Side-chain substitutions in a nanobody against a Pseudanabaena EF hand protein

The target, an EF hand repeat-containing protein from Pseudanabaena, or possibly one domain of it: MGLESADKGVLMAEFKELDKDGSGYLSRDELKYALTRLYENIDLKLTDADIQSLLNQADKNKDGKIQIEEFMTLI

The starting nanobody (VHH): QVQLVESGGGLVQAGDSLRLSCAASGRTSSILKMGWFRQAPGKERERVASILWTGGITDYADSVKGRFTISRDNAKRTLYLQMNTLKPEDTAVYYCAAALYSATLYWGQGTQVTVSS

Co-folded model of the target and the binder:
């Protein structure tokens, strides 16, 4: 797992912080906020279109709830 | 660790085309987004084009829209930049960049593109 596992661990920790009720889900707004904030300060920023694409891929059943574990497998 | 190696640069005349390649190796499964940047002497590095690795969403700087096309070959983990209708102001060192899901950013060593009038 090495570096790849550690990279996903950073993302998982951020998502768990947003999941205050421990449900294992994020809203689309929560995921958008996290992605925007995480990548805001690097030169290769996520655009609005990038974020929408990631949200649509993560929200497969279109109910506005993103399962954290399922999103982590997407990436 | 991800390693990025650019190739395809050179000296060309205004109006010519070039295709740049960027081979990614190492732990490439964590790549979220890749892009091309360029830096001319005495100027700050600027974004040229980018592509979201999953889903293929592209974005371009206004100065290159309609002339440059970014693309990828997922099986080869290779990023491309097709540069058409080159102008002297496109002269720069072109850098490949990869952002991982951790927001870690890796850069290649750069490839020189020189466009003479």
């Amino acid at each position: 797992m090495g570096l790849e596992s550690a990279d996903k661990g950073v993302l998982m920790a951020e998502f768990k912080e947003l999941d205050k009720d421990g449900s294992g889900y994020l809203s689309r707004d929560e995921l958008k906020y996290a992605l925007t904030r995480l990548y805001e300060n690097i030169d290769l920023k996520l655009t609005d279109a990038d974020i929408q694409s990631l949200l649509n891929q993560a929200d497969k059943n279109k109910d506005g709830k993103i399962q954290i574990e399922e999103f982590m497998t997407l990436i | 660790q991800v390693q990025l190696v650019e190739s395809g640069g050179g000296l060309v005349q205004a109006g010519d085309s070039l295709r740049l390649s960027c081979a990614a190796s190492g732990r490439t499964s964590s790549i979220l987004k890749m892009g091309w940047f360029r830096q001319a002497p005495g100027k700050e590095r600027e974004r040229v084009a980018s592509i979201l690795w999953t889903g293929g969403i592209t974005d371009y700087a206004d100065s290159v829209k309609g002339r440059f096309t970014i693309s990828r070959d997922n099986a080869k983990r290779t990023l491309y930049l097709q540069m058409n209708t080159l102008k002297p102001e496109d002269t720069a060192v072109y850098y490949c960049a990869a952002a991982l899901y951790s927001a870690t950013l890796y850069w290649g060593q750069g490839t020189q593109v020189t466009v003479s009038s």

The site was a hydrophobic surface with acidic edges, formed by several helices and a loop. In that target loop, L44 lay against nanobody K33, F37, A99 and L105. Target D43 and D50 formed salt bridges with nanobody R45 and K33, respectively. CDR2 lay along the target helix spanning A49 to Q57, while CDR3 reached target D7, L11, Y39 and I75.

All structures and outcomes here were computed, and no binding was measured. Residues are numbered sequentially along each chain, not by an antibody scheme. Each design was made by substituting nanobody residues in the running best, initially the starting sequence.

L100->H, in CDR3, left predicted affinity about the same. The leucine had only grazed target D7 and Y39, and the histidine did little more, also brushing target E4. Neighbouring Y101 lost its contact with target L11 at no evident cost.

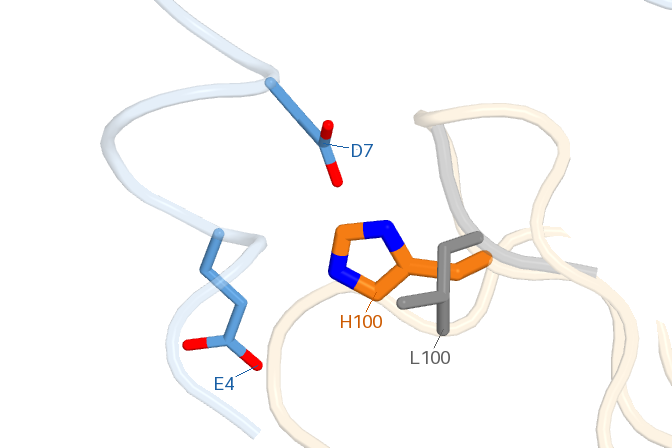
L100->H near target E4 and D7, with the old side chain gray, the new one orange and target residues blue. Throughout, dashed lines are the polar contacts of just the one model drawn; the text counts only contacts that most of the models share.

L100->Y also made no appreciable difference to predicted affinity. The tyrosine's backbone hydrogen-bonded to target Y39, and nanobody R27 and T104 gained polar contacts with target E4 and D7. Packing against target S53 and L11 was reduced, so gains and losses may have cancelled.

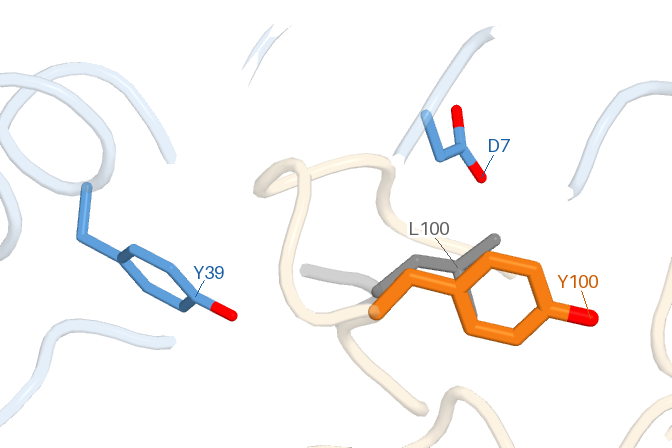
L100->Y beside target D7 and Y39.

With A98->V + A99->W + S102->N, predicted affinity fell sharply. In CDR3, A98 had skimmed target L44, A99 had rested on it, and S102 had hydrogen-bonded to target D7. The variant could not be placed reliably on the target. Crowding was a plausible cause, since each side chain grew, but no single substitution could be blamed.

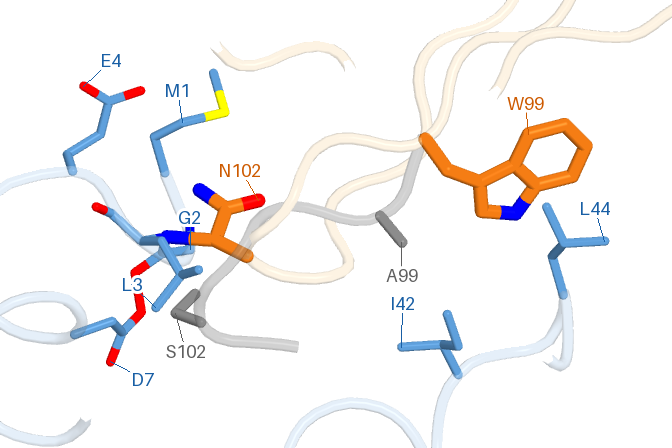
A99->W and S102->N, with target residues including E4, D7, I42 and L44.

Predicted affinity held steady with A103->F. The CDR3 alanine had lain against target L38 and Y39, and the ring extended that contact to target V10 and L11, while framework W107 parted from target D43. There was apparently room for a ring, but filling it brought no net benefit.

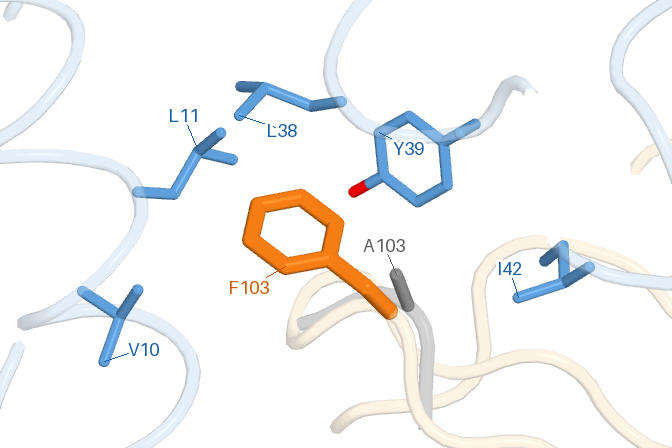
A103->F among target V10, L11, L38, Y39 and I42.

G35->I, at the end of CDR1, made predicted affinity fall. The isoleucine pressed against target L44, which the glycine had scarcely reached, and nanobody W107 lost target D43. Although the new contact paired hydrophobic side chains, the added bulk may have disturbed how the target loop sat on the framework.

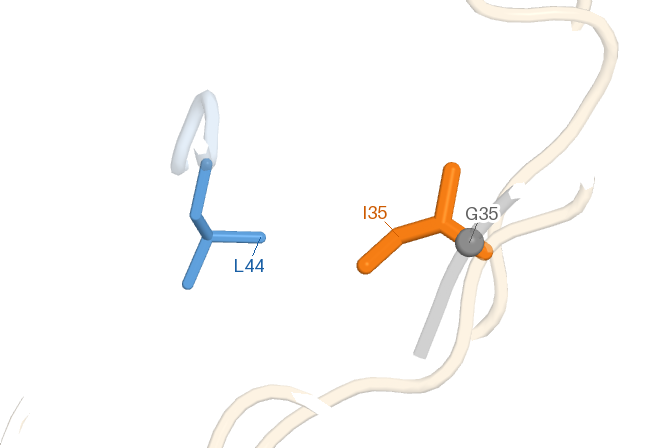
G35->I next to target L44.

S29->Y + G35->L + D59->L brought a large fall in predicted affinity. S29 had hydrogen-bonded to target E4 and D59 had touched target T47, but no trustworthy complex emerged to show what replaced those contacts. Bulk at nanobody position 35 was again a suspect, though it could not be separated from the other changes.

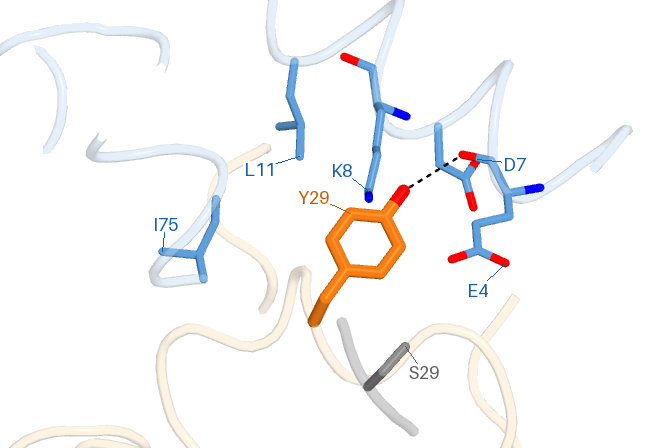
S29->Y with target E4, D7, K8, L11 and I75.

For S30->T + L52->K + L100->Q, predicted affinity fell steeply, and the binding geometry was left uncertain. Nanobody S30 and L100 had been peripheral, whereas L52 in CDR2 had sat against target D50 and L54. Burying a lysine there could be costly even with an aspartate nearby, though that substitution was never tested alone.

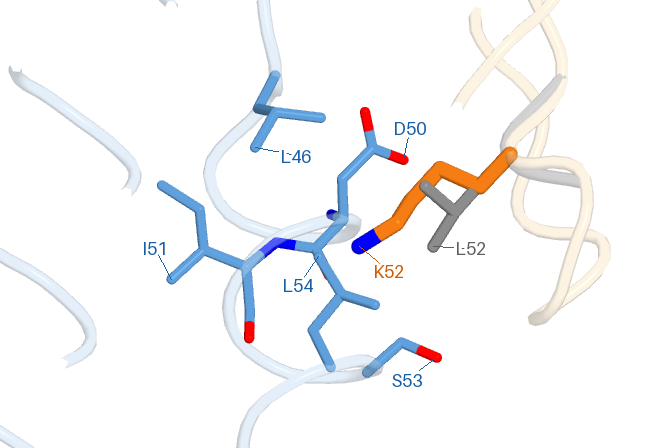
L52->K overlaid on the earlier design's pose, near target L46, D50, S53 and L54.

D59->Y + Y101->W + A103->L left predicted affinity essentially unchanged. The tryptophan kept the old tyrosine's contacts and added packing against target L35, Y39, L54 and F71, while L103 touched the same residues as the alanine had. However, nanobody position 59 let go of target T47, L32 lost target L54, and S102 lost its hydrogen bond to target D7. A neutral total like this could have concealed opposing effects.

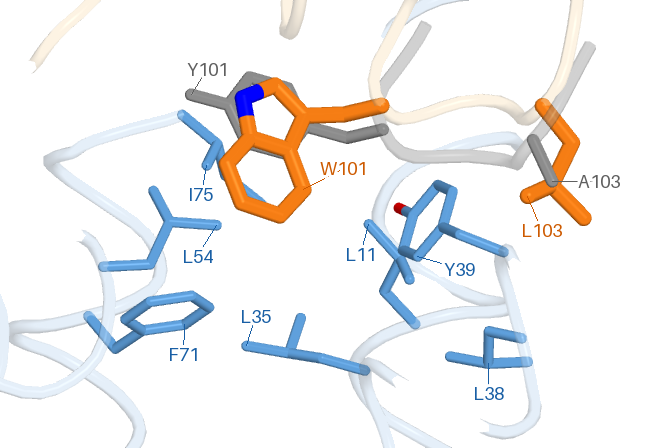
Y101->W and A103->L, with target residues including L11, L38, Y39, F71 and I75.

Predicted affinity fell with I57->K. The CDR2 isoleucine had covered target A49 and S53, and the lysine kept only the former. Nanobody L52 also lost target L54, and CDR3 lost packing with target L11 and a hydrogen bond to target D7. A branched hydrophobic side chain seemed to suit this helix better than a flexible, charged one.

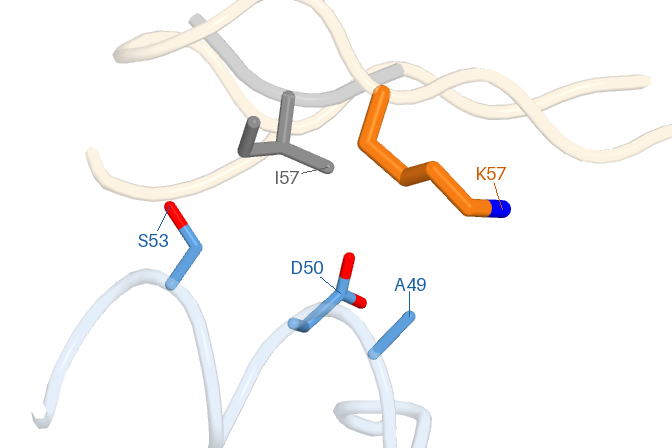
I57->K beside target A49, D50 and S53.

After S50->R + L100->T + Y101->K, predicted affinity fell a long way, with no dependable model of the complex. The design removed the ring that had met target L11 and I75, and put an arginine where a serine had just reached target L44. Either new charge may have been poorly tolerated among hydrophobic residues.

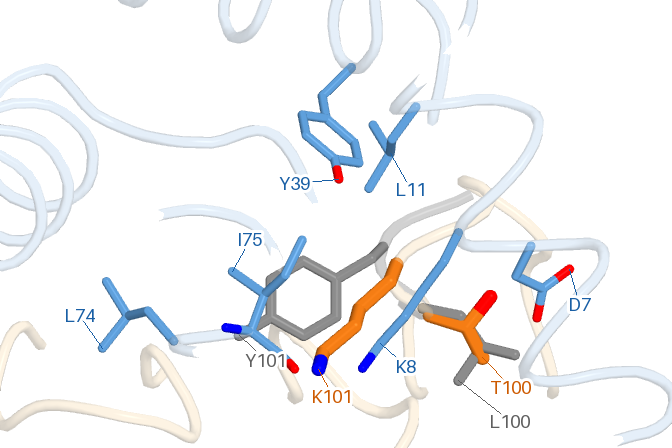
Y101->K and L100->T overlaid on the earlier design's pose, near target D7, L11, Y39 and I75.

S30->T alone had no clear effect on predicted affinity. The CDR1 threonine settled against target E4, which the serine had only brushed, and nanobody R27 formed a salt bridge with that glutamate. CDR3 meanwhile lost packing with target L11 and L38. This tolerance suggested that the earlier fall involving S30->T owed more to its companions.

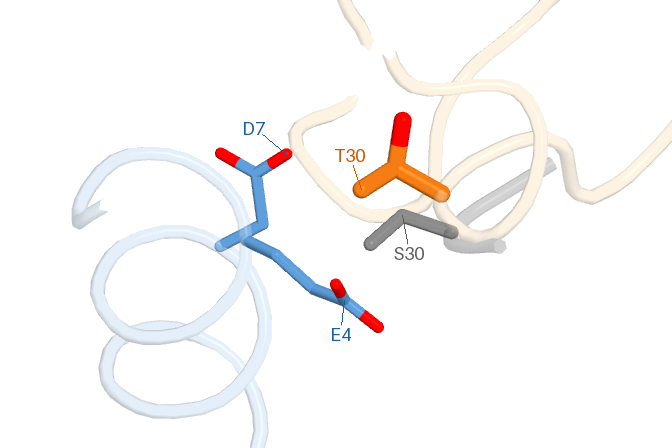
S30->T near target E4 and D7.

With Y101->W alone, predicted affinity rose, and this design became the running best. The backbone hydrogen bond to target Y39 and the packing with target I75 remained, while the side chain traded target L11 for L54 and F71. The larger indole probably filled the hydrophobic space between the helices better, outweighing the contacts that nanobody L32 and A103 lost with target L54 and L38. Its earlier partners, D59->Y and A103->L, had apparently masked the benefit.

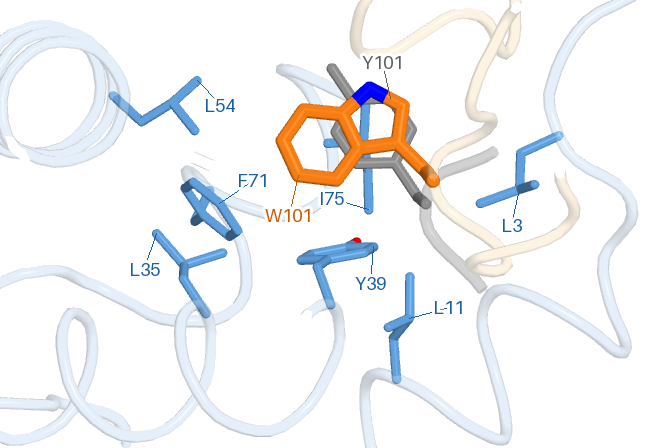
Y101->W among target residues including L11, Y39, L54, F71 and I75.

L32->A + G55->L + A99->L produced a rise in predicted affinity, and all three were carried forward with W101. Shortening L32 in CDR1 gave up its contacts with target Y39 and L46. In CDR2, L55 lay against target S53, L54 and Q57, a helix the glycine had hardly touched, and in CDR3, L99 reached beyond target L44 to Y39 and I42. Nanobody W101 exchanged target L54 and F71 for K8, Y39 and L46, while D59 lost target T47. This looked like a joint repacking, with other side chains taking over the surface L32 had vacated, so the credit belonged to the set.

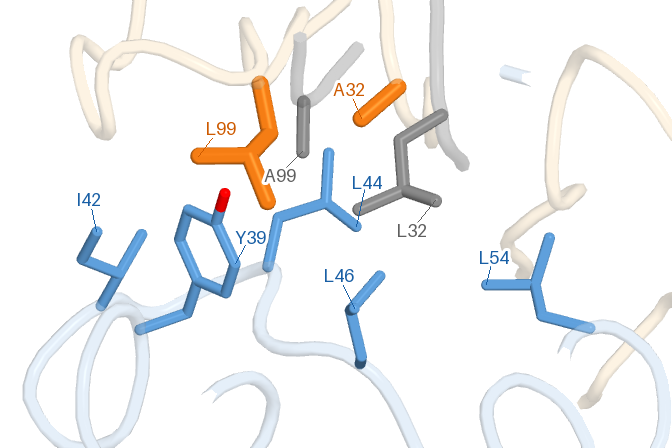
A99->L and L32->A, with target Y39, I42, L44, L46 and L54.

S102->Y made predicted affinity fall sharply from the new running best. The serine had shared a backbone-to-backbone hydrogen bond with target D7, whereas the tyrosine merely leaned on that residue. Adjacent W101 lost its packing with target K8 and Y39, and new contacts with target D43, L46 and L54 did not compensate. A small side chain may have been what let the backbones approach.

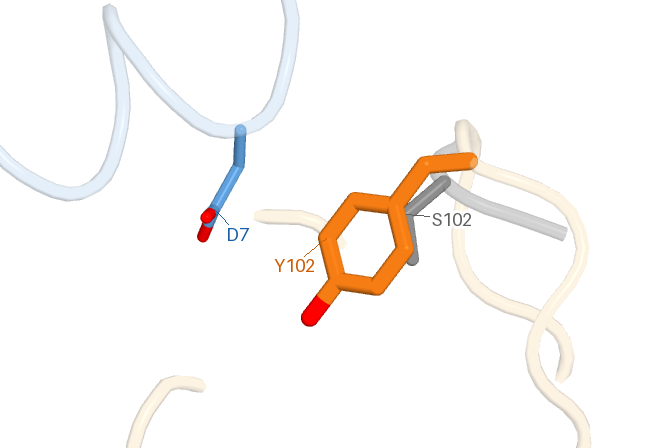
S102->Y next to target D7.

Predicted affinity stayed about level with T54->I + I57->L + L99->A, which was not kept. Nanobody I54 engaged target L54, L74 and I75, where the threonine had made only glancing contact, and L57 held target A49 while swapping S53 for D50. The restored alanine lost target Y39 and I42, and the hydrogen bond to target Y39 passed from the backbone of W101 to that of L100. Better packing in CDR2 may have offset poorer packing in CDR3.

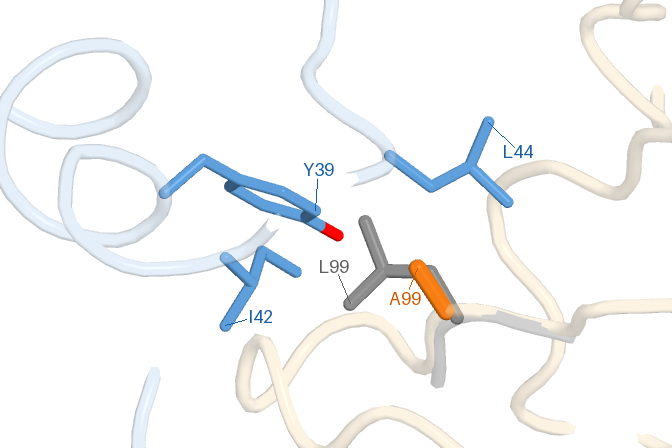
L99->A beside target Y39, I42 and L44.

On the reversion W101->Y, predicted affinity fell. The tyrosine retained target L11 and I75 and the backbone hydrogen bond, but lacked the indole's packing with target K8, Y39 and L46. Although nanobody K33 and L99 picked up target L46, tryptophan was preferred in this background too, presumably for its broader surface.

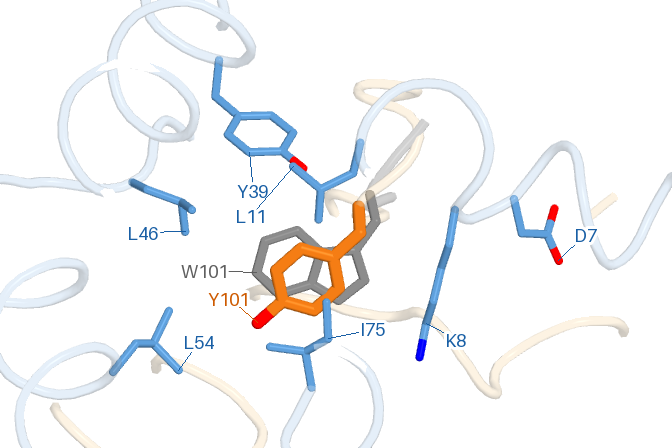
W101->Y among target residues including K8, L11, Y39, L46 and I75.

G35->R caused a steep fall in predicted affinity, and no credible binding arrangement was found. The glycine had sat just within reach of target L44. As with isoleucine, the likeliest reading was that a large side chain intruded on space the target loop needed, here with the added cost of burying a charge.

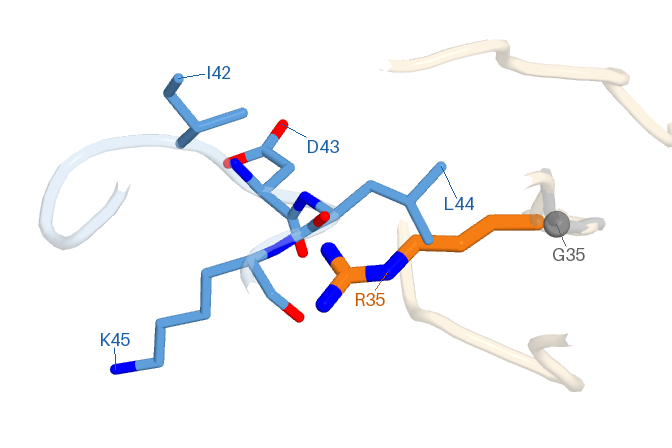
G35->R overlaid on the earlier design's pose, beside target I42, D43, L44 and K45.

Predicted affinity fell with M34->W, in CDR1. Both side chains made only marginal contact with target L44, but framework R45 lost its salt bridge to target D43. This position usually points into the nanobody core, so the tryptophan may have disturbed the binding face from beneath.

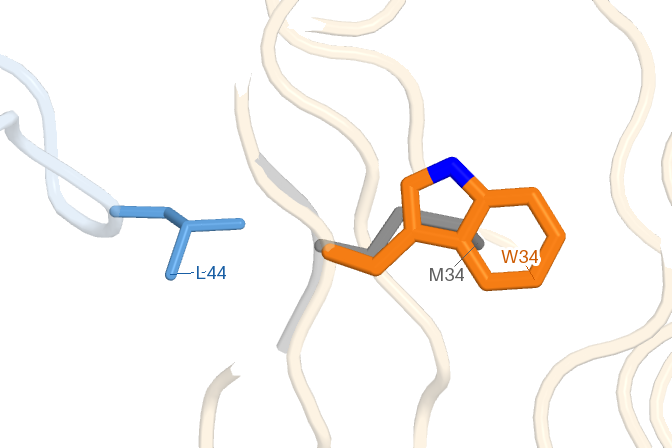
M34->W near target L44.

With M34->W + S102->H + A103->Y, predicted affinity fell heavily. W34 again only grazed target L44, and Y103 added target V10 and L38 to the alanine's contact with target Y39. H102, like tyrosine before it, touched target D7 without the backbone hydrogen bond. That loss may have compounded the cost of W34, though the histidine's share was not isolated.

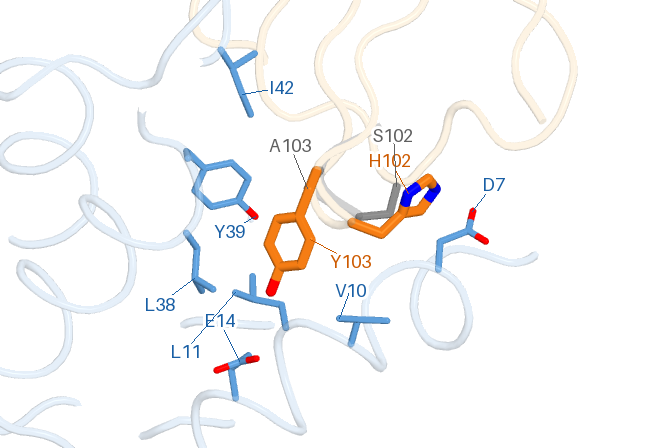
A103->Y and S102->H, with target residues including D7, V10, L38 and Y39.

The best design overall carried L32->A + G55->L + A99->L + Y101->W. Its predicted affinity was far above that of the start, and its interface was modelled with confidence.

Its sequence: QVQLVESGGGLVQAGDSLRLSCAASGRTSSIAKMGWFRQAPGKERERVASILWTLGITDYADSVKGRFTISRDNAKRTLYLQMNTLKPEDTAVYYCAALLWSATLYWGQGTQVTVSS

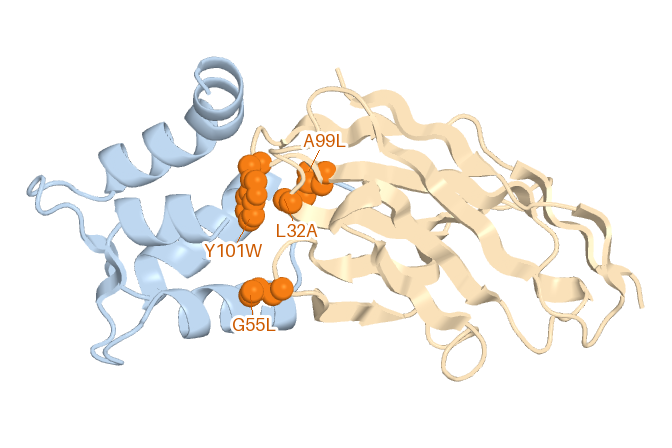
The whole final complex, with the target pale blue, the nanobody pale orange and the side chains that differ from the start as orange spheres.

Taken together, the predictions favored hydrophobic packing around target Y39, L44 and L54, bordered by polar contacts. The clearest preference was for tryptophan at nanobody position 101, with its backbone bonded to target Y39. Leucines at nanobody positions 55 and 99 were favored as a set with alanine at 32, alongside aliphatic side chains at 52 and 57. The best design also kept F37 and L105 against target L44, and the salt bridges from K33 and R45 to target D50 and D43, although these nanobody residues were never varied.

The predictions equally favored keeping some nanobody positions small: glycine at 35, facing the target loop, and serine at 102, against the backbone of target D7. They argued against tryptophan at 34 and against new positive charges on the packing surface, since every design that added lysine or arginine lost predicted affinity despite the target's acidity. Extra contacts from nanobody positions 30, 100 and 103 brought no predicted gain on their own.